# Tuning a nanobody against a saposin-like protein

The target was the saposin-like type B domain-containing protein from Hexamita inflata.

Target sequence: MFQLIYVMLSNEIFKIDLKCDVCVIVIDSVYAYVEDQDNEQAVTEYLGKVCEYIPQDLFNWCEQMIQTYYQVLIQEIVEGHPPYEICQSLTLC

Starting nanobody, numbered sequentially along the chain: QVQLQESGGGLVQAGGSLRLSCAASGGKISKYLMGWFRQAPGKEREFVAASYAYSGLTYYADSVRGRFTISRDNAKNTVYLEMNSLKPEDTAVYYCAAGDPVAIFGRYLEDYLFWGQGTQVTVSS

The predicted pose of the binder on its target:
């Protein structure tokens, strides 16, 4: 069964490891780039643009992840939770 | 502009241990993907280890997994590579690098923007 259609009809190799790693790296980058992570507006603005920095063949997955989990991501990041724990709670890891 | 300075290289016998340090200035390592690469004579620069700033996510080349540990001390703005059970094959110039935190896996040279000048590690048999 082909499971990686979201990434340009990619092979199965991307479906588990890449989902978790993309999630973790995105949240890691928020903590790296946003000076004040308690600032919900700054976090929100960055999450709206972060997928532009992800490799092109993963862009659609990144956008879908952000749109699907938008409110939870903002809440968890503002509360300062570790990236891996956030991604586990979303069942992406 | 982040500047990186490696230290701690030297001559060590096989089976020994060595800890490399990478001191950063001009920027905070807490904002960067940090990595170690190495280059043996006549070979291309190869990935050794990477550490993401906040997640605790680390990656290791298969040849060093279980023997090397990458770590950070944000207060000292310094990244470390602890190398144990060293082999003659580990002989190389070791480079510290800082890269874009959104780089996938942090394993490619293109993921890194700033580089140190390298420190020589020589493992005798």

All structures and outcomes here are computed predictions, and none has been tested in the lab.

## 1. A103F

The model said A103F weakened the interface relative to the starting design, the first reference. The nanobody could not be placed reliably with either alanine or phenylalanine at this CDR3 position, so no contacts explained the loss.

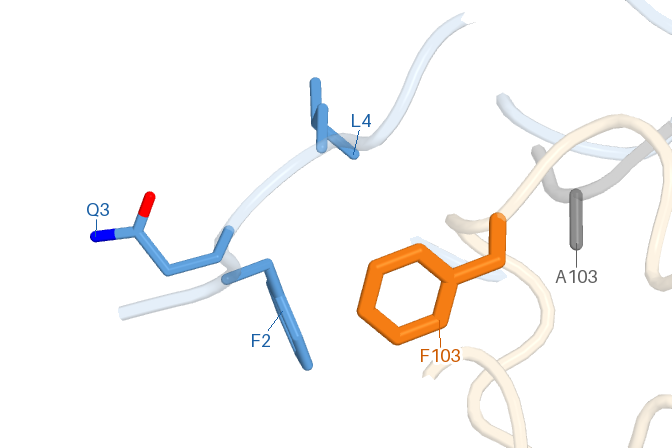
A103F near target F2, Q3 and L4, with the old side chain in gray, the new one in orange and target residues in blue. Each close-up shows one of several predicted models, with close polar atoms joined by dashes; only those that persist from model to model count as bonds in the text.

## 2. Y54L

Variant Y54L behaved as a poorer binder in the prediction. Trading this CDR2 tyrosine for the smaller, aliphatic leucine left the binding mode unresolved.

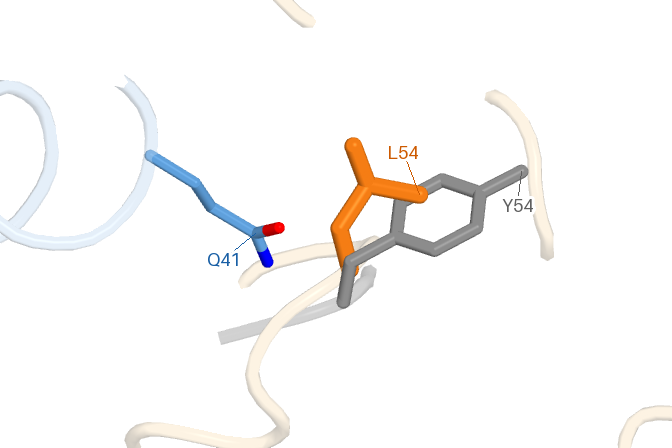
Y54L near target Q41, with the old binder laid onto the new pose.

## 3. Y54R

The predicted binding call for Y54R was a loss. A long, positively charged side chain gave no dependable placement either, and the starting design remained the reference.

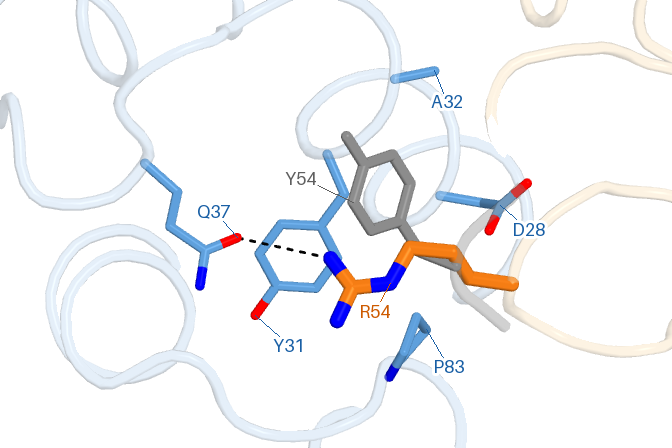
Y54R with target D28, Y31, A32, Q37 and P83.

## 4. Y54I

Bottom line on Y54I: improved predicted binding. The nanobody now took up a well-defined position, with its I54 resting against target D28, Y31 and P83 and making a backbone hydrogen bond to D28.

Isoleucine branches closer to the backbone than leucine and may have helped shape the loop, though the contacts did not show why such similar residues fared differently. This variant became the reference.

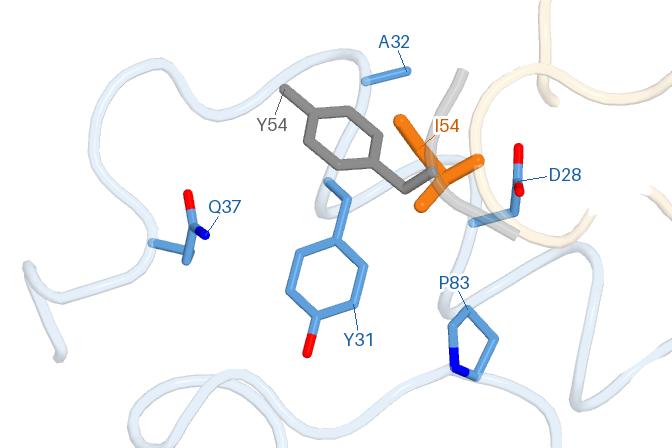
Y54I with target D28, Y31, A32, Q37 and P83.

## 5. A53Y

According to the model, A53Y weakened the interface. In the reference, CDR2 residue A53 made a backbone hydrogen bond to target D28, but with tyrosine the placement became uncertain. A backbone that close to the target may leave little room for a ring.

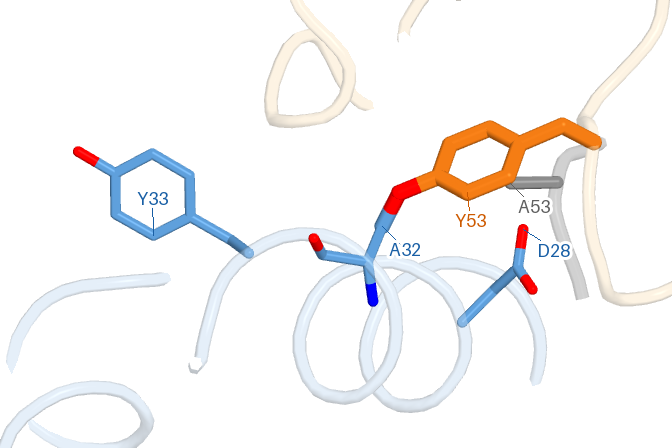
A53Y with target D28, A32 and Y33.

## 6. F105L

Variant F105L was predicted to be a badly compromised binder. CDR3 residue F105 had leaned on target L9 and I16, and with leucine the complex lost its defined arrangement. Both side chains are hydrophobic, suggesting that the ring's size or flat shape mattered.

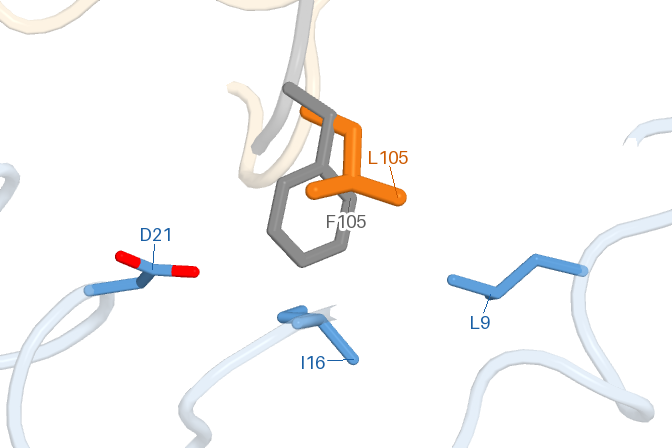
F105L with target L9, I16 and D21.

## 7. I54K and P101I

The computed call for I54K with P101I was a large loss of binding. Binder I54 had contacted target D28, Y31 and P83, while P101 in CDR3 lay against target A32 and Y33. The variant had no reliable placement. Adding a charge or giving up proline's rigidity could each have been responsible.

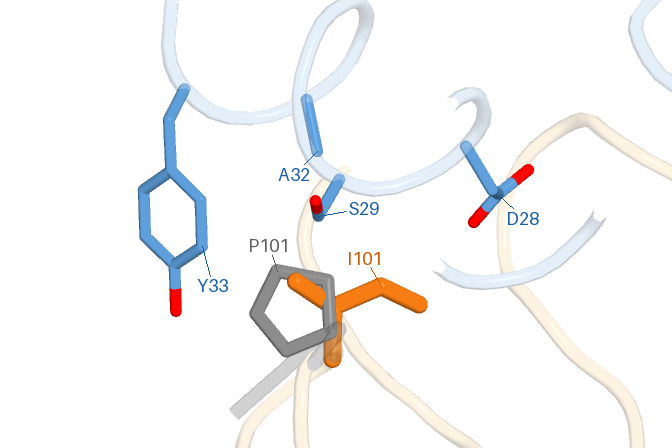
P101I with target D28, S29, A32 and Y33.

## 8. L57I

Bottom line on L57I: much poorer predicted binding. CDR2 residue L57 had nestled against V24 and I25 on a target helix, and isoleucine left the pose in doubt. The two are the same size, so this hydrophobic patch probably depends on where the side chain branches.

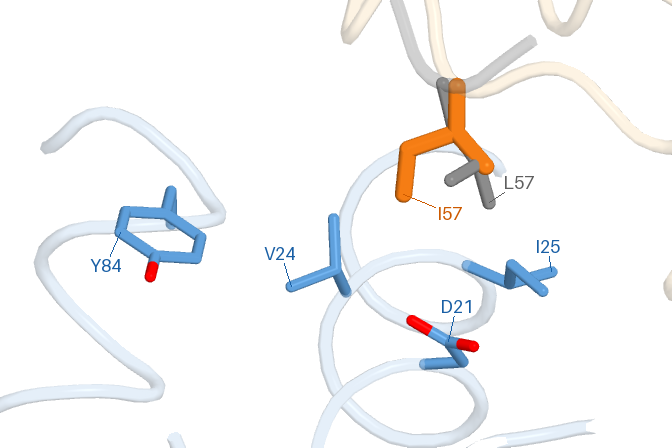
L57I with target D21, V24, I25 and Y84.

## 9. S30T

The model said S30T strengthened the interface. Serine and threonine at this CDR1 position both merely grazed target A32, so local contacts did not explain the gain. Elsewhere, binder F105 picked up contact with target L18. S30T joined Y54I in the reference.

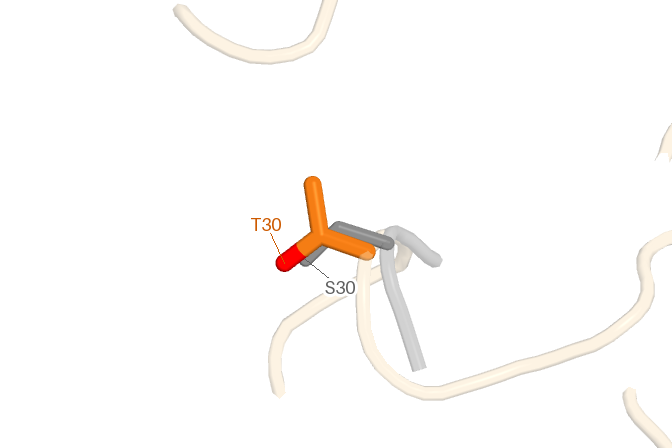
S30T, with no target residue close enough to be drawn.

## 10. V102I

Variant V102I behaved as an improved binder in the model. Valine at this CDR3 position had reached target S29 and Y53. Isoleucine kept those and added target I25, V26, V50 and I54. Its extra carbon apparently filled more of a hydrophobic groove between the target's helices, and the change was carried forward.

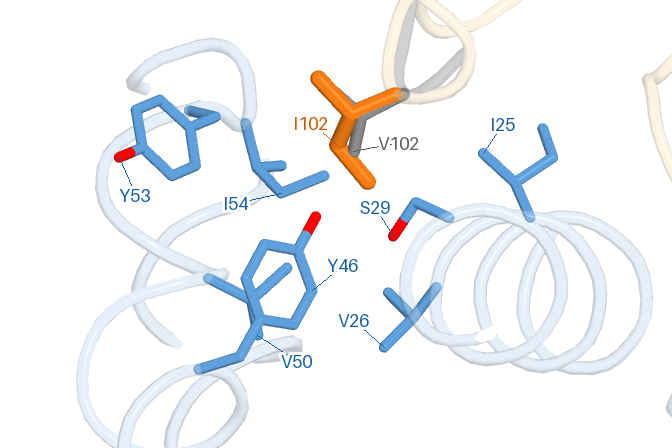
V102I among target I25, V26, S29, Y46, V50, Y53 and I54.

## 11. I54H and I104L

The predicted call for I54H with I104L was a gain in binding. Binder H54 kept the backbone hydrogen bond to target D28 and the packing against D28 and Y31, while exchanging P83 for A32. In CDR3, L104 retained target I25, I54 and P55 and also reached V22.

Leucine may fit that nonpolar surface better, but neither change was tried alone. Both entered the reference.

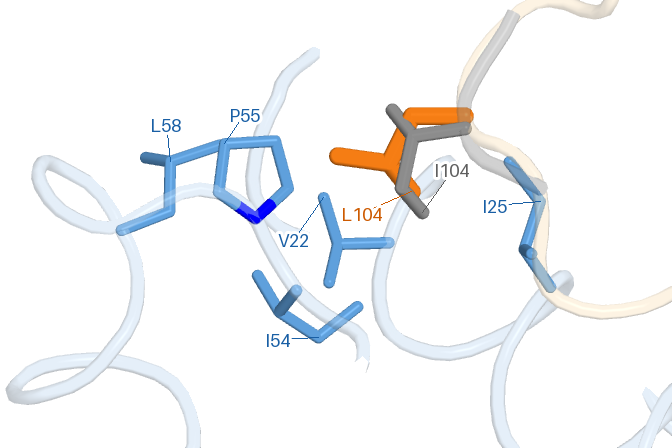
I104L with target V22, I25, I54, P55 and L58.

## 12. G99A, A103T and R107L

Bottom line on G99A, A103T and R107L: improved binding in the prediction. These CDR3 positions had little direct involvement. Residue 99 made no consistent contact before or after, 103 still just brushed target I25, and 107 gave up a faint contact with target E12.

Elsewhere, binder Y52 gained contact with target D28, and binder F105 met target I25 as binder I102 lost it. The loop may have settled differently, though no single change could be credited. All three were kept.

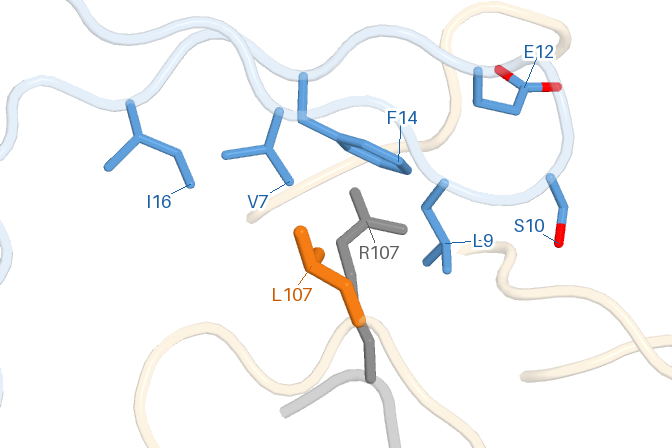
R107L with target V7, L9, S10, E12, F14 and I16.

## 13. K31N, S55T and L57Y

The model said K31N, S55T and L57Y together greatly weakened the interface. CDR1 residue K31 had hydrogen-bonded to the backbone of target A32. CDR2 residue S55 had bonded to target D28 through both backbone and side chain, and sat against P83 and Y84. Binder L57 had covered target D21, V24, I25 and Y84.

The variant could no longer be positioned with confidence. Asparagine may have been too short, or threonine or tyrosine too bulky, but their effects could not be separated.

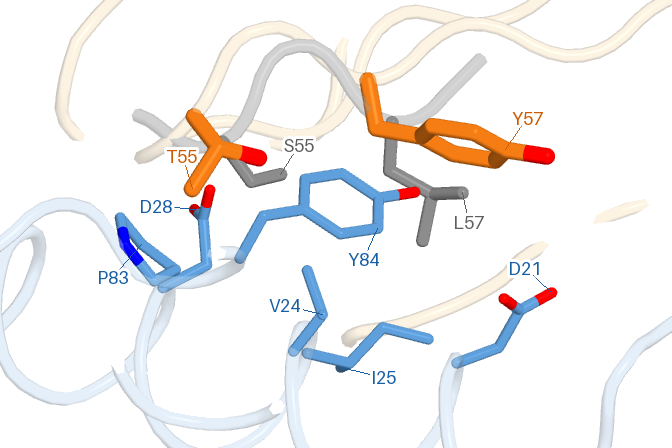
L57Y and S55T laid onto the earlier design's pose, with target D21, V24, I25, D28, P83 and Y84.

## 14. Y108R

Variant Y108R was predicted to bind about as well as the reference. Tyrosine at this CDR3 position had no persistent contact, whereas arginine lay against target L9. The new contact brought no clear benefit, and the change was not kept.

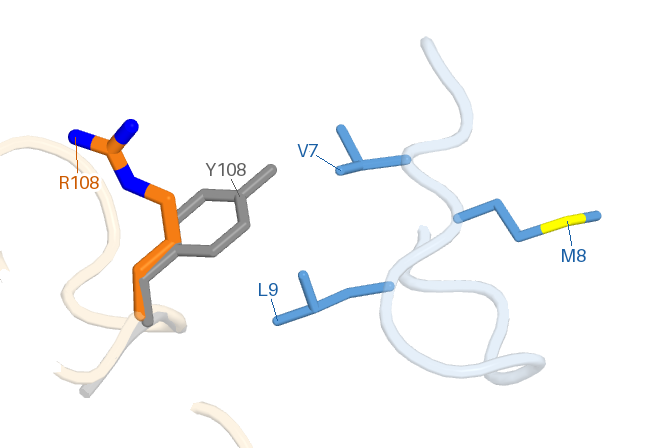
Y108R with target V7, M8 and L9.

## 15. F105Y

The modelled binding call for F105Y was a loss. Phenylalanine had rested on target I25, while tyrosine instead met L18 and D21 and hydrogen-bonded to D21. Binder I102 regained target I25, but binder S55, L57 and L104 lost target Y84, D21 and V22, respectively. The new bond seemingly did not repay the disturbed packing, so F105 stayed.

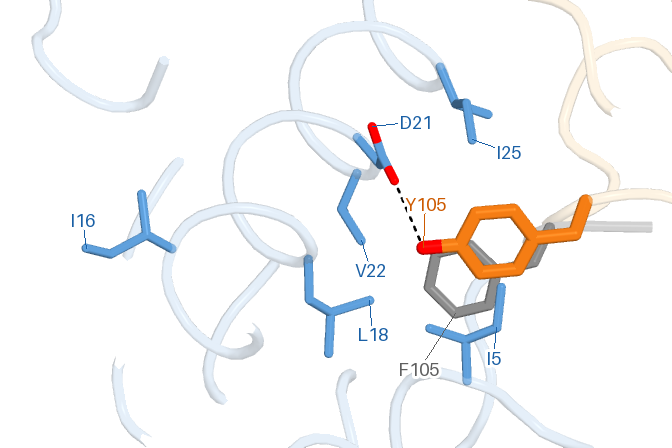
F105Y with target I5, I16, L18, D21, V22 and I25.

## 16. Y52W, L104Q and L107H

Bottom line on Y52W, L104Q and L107H: far poorer predicted binding. In CDR2, W52 preserved tyrosine's contacts with target I25 and D28. Binder Q104 kept target P55 but lost V22, I25 and I54. Position 107, previously disengaged, now touched target L9 and F14 and made a backbone hydrogen bond to S10.

The pose shifted, with binder L57 losing target D21 and binder I102 losing target V26. Polar glutamine on a hydrophobic patch was a plausible culprit, though it was not tested alone.

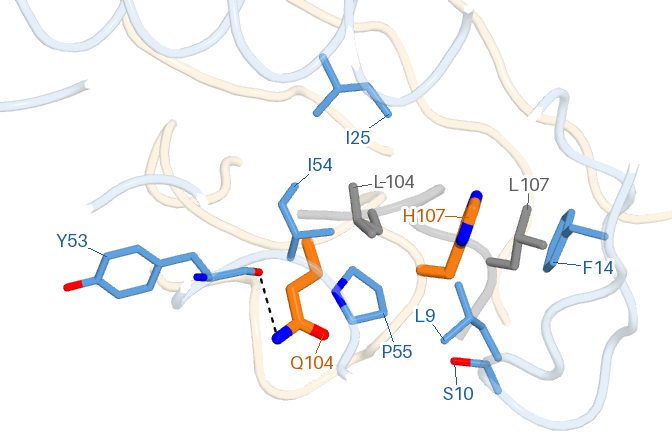
L104Q and L107H with target L9, S10, F14, I25, Y53, I54 and P55.

## 17. Y52F

The model said Y52F sharply weakened the interface. Without its hydroxyl, the ring kept target I25 but lost D28. In CDR3, P101 and I102 both lost target S29, and I102 also lost V26. New contacts, including binder Y59 with target I16 and binder L104 with target V50, did not compensate. Tyrosine's polar tip may help seat both loops along the helix.

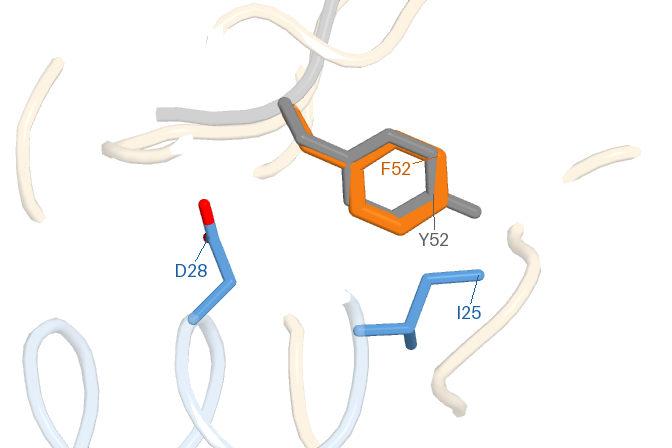
Y52F with target I25 and D28.

## 18. A53D and F105W

The variant with A53D and F105W behaved as a severely compromised binder in the prediction. Binder D53 lost alanine's backbone hydrogen bond to target D28 and only skimmed that residue. Binder W105 left target I25 for I16, L18 and D21, hydrogen-bonding to D21. Binder Y52 and H54 also lost packing against target D28, and H54 against A32.

Repulsion between the aspartates would fit the disruption around CDR2, but the larger ring may have contributed too. Neither change was kept.

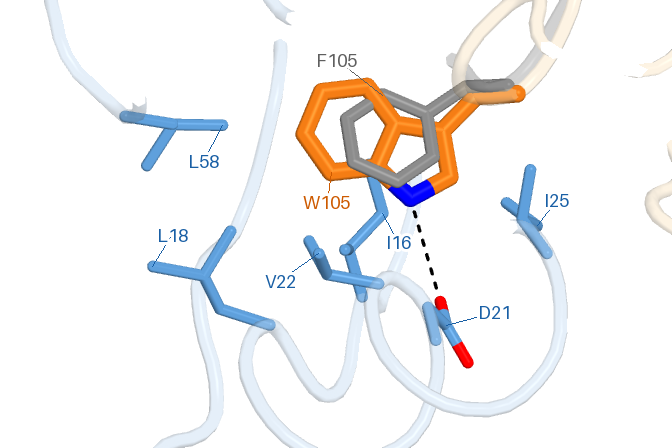
F105W with target I16, L18, D21, V22, I25 and L58.

## The final design

The best design was variant 12, which differed from the start by S30T, Y54H, G99A, V102I, A103T, I104L and R107L. It was predicted to bind far better than the starting nanobody, through a confidently modelled interface.

Final sequence: QVQLQESGGGLVQAGGSLRLSCAASGGKITKYLMGWFRQAPGKEREFVAASYAHSGLTYYADSVRGRFTISRDNAKNTVYLEMNSLKPEDTAVYYCAAADPITLFGLYLEDYLFWGQGTQVTVSS

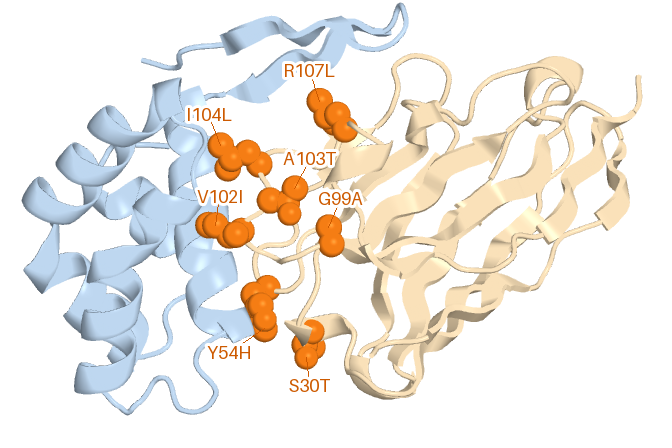
The final complex, with the target in pale blue, the binder in pale orange and side chains that differ from the start as orange spheres.

## What this target wants from a binder

The predictions favored a CDR2 fitted closely around target D28, with backbone hydrogen bonds from binder A53, H54 and S55 and a side-chain bond from S55. They preferred tyrosine at 52, a small residue at 53 and leucine at 57, while isoleucine and histidine both served at 54. Binder K31 and Y59 added hydrogen bonds to target A32 and D21, respectively.

In CDR3, they favored hydrophobic side chains of particular shapes. Binder P101 lay against target S29, A32 and Y33, and binder I102 sat in the groove by target V26, V50 and Y53. Binder L104 covered target V22, I25, I54 and P55, with the plain aromatic ring of binder F105 also on target I25.

The predictions argued against bulk at binder position 53, removing the hydroxyl at 52, moving the branch at 57, and replacing F105 with leucine or tyrosine. An acid at 53 and a polar residue at 104 also looked risky, though both appeared only alongside other changes. Overall, preserving the fit around target D28 and the neighboring hydrophobic surface was favored over gaining a hydrogen bond at its expense.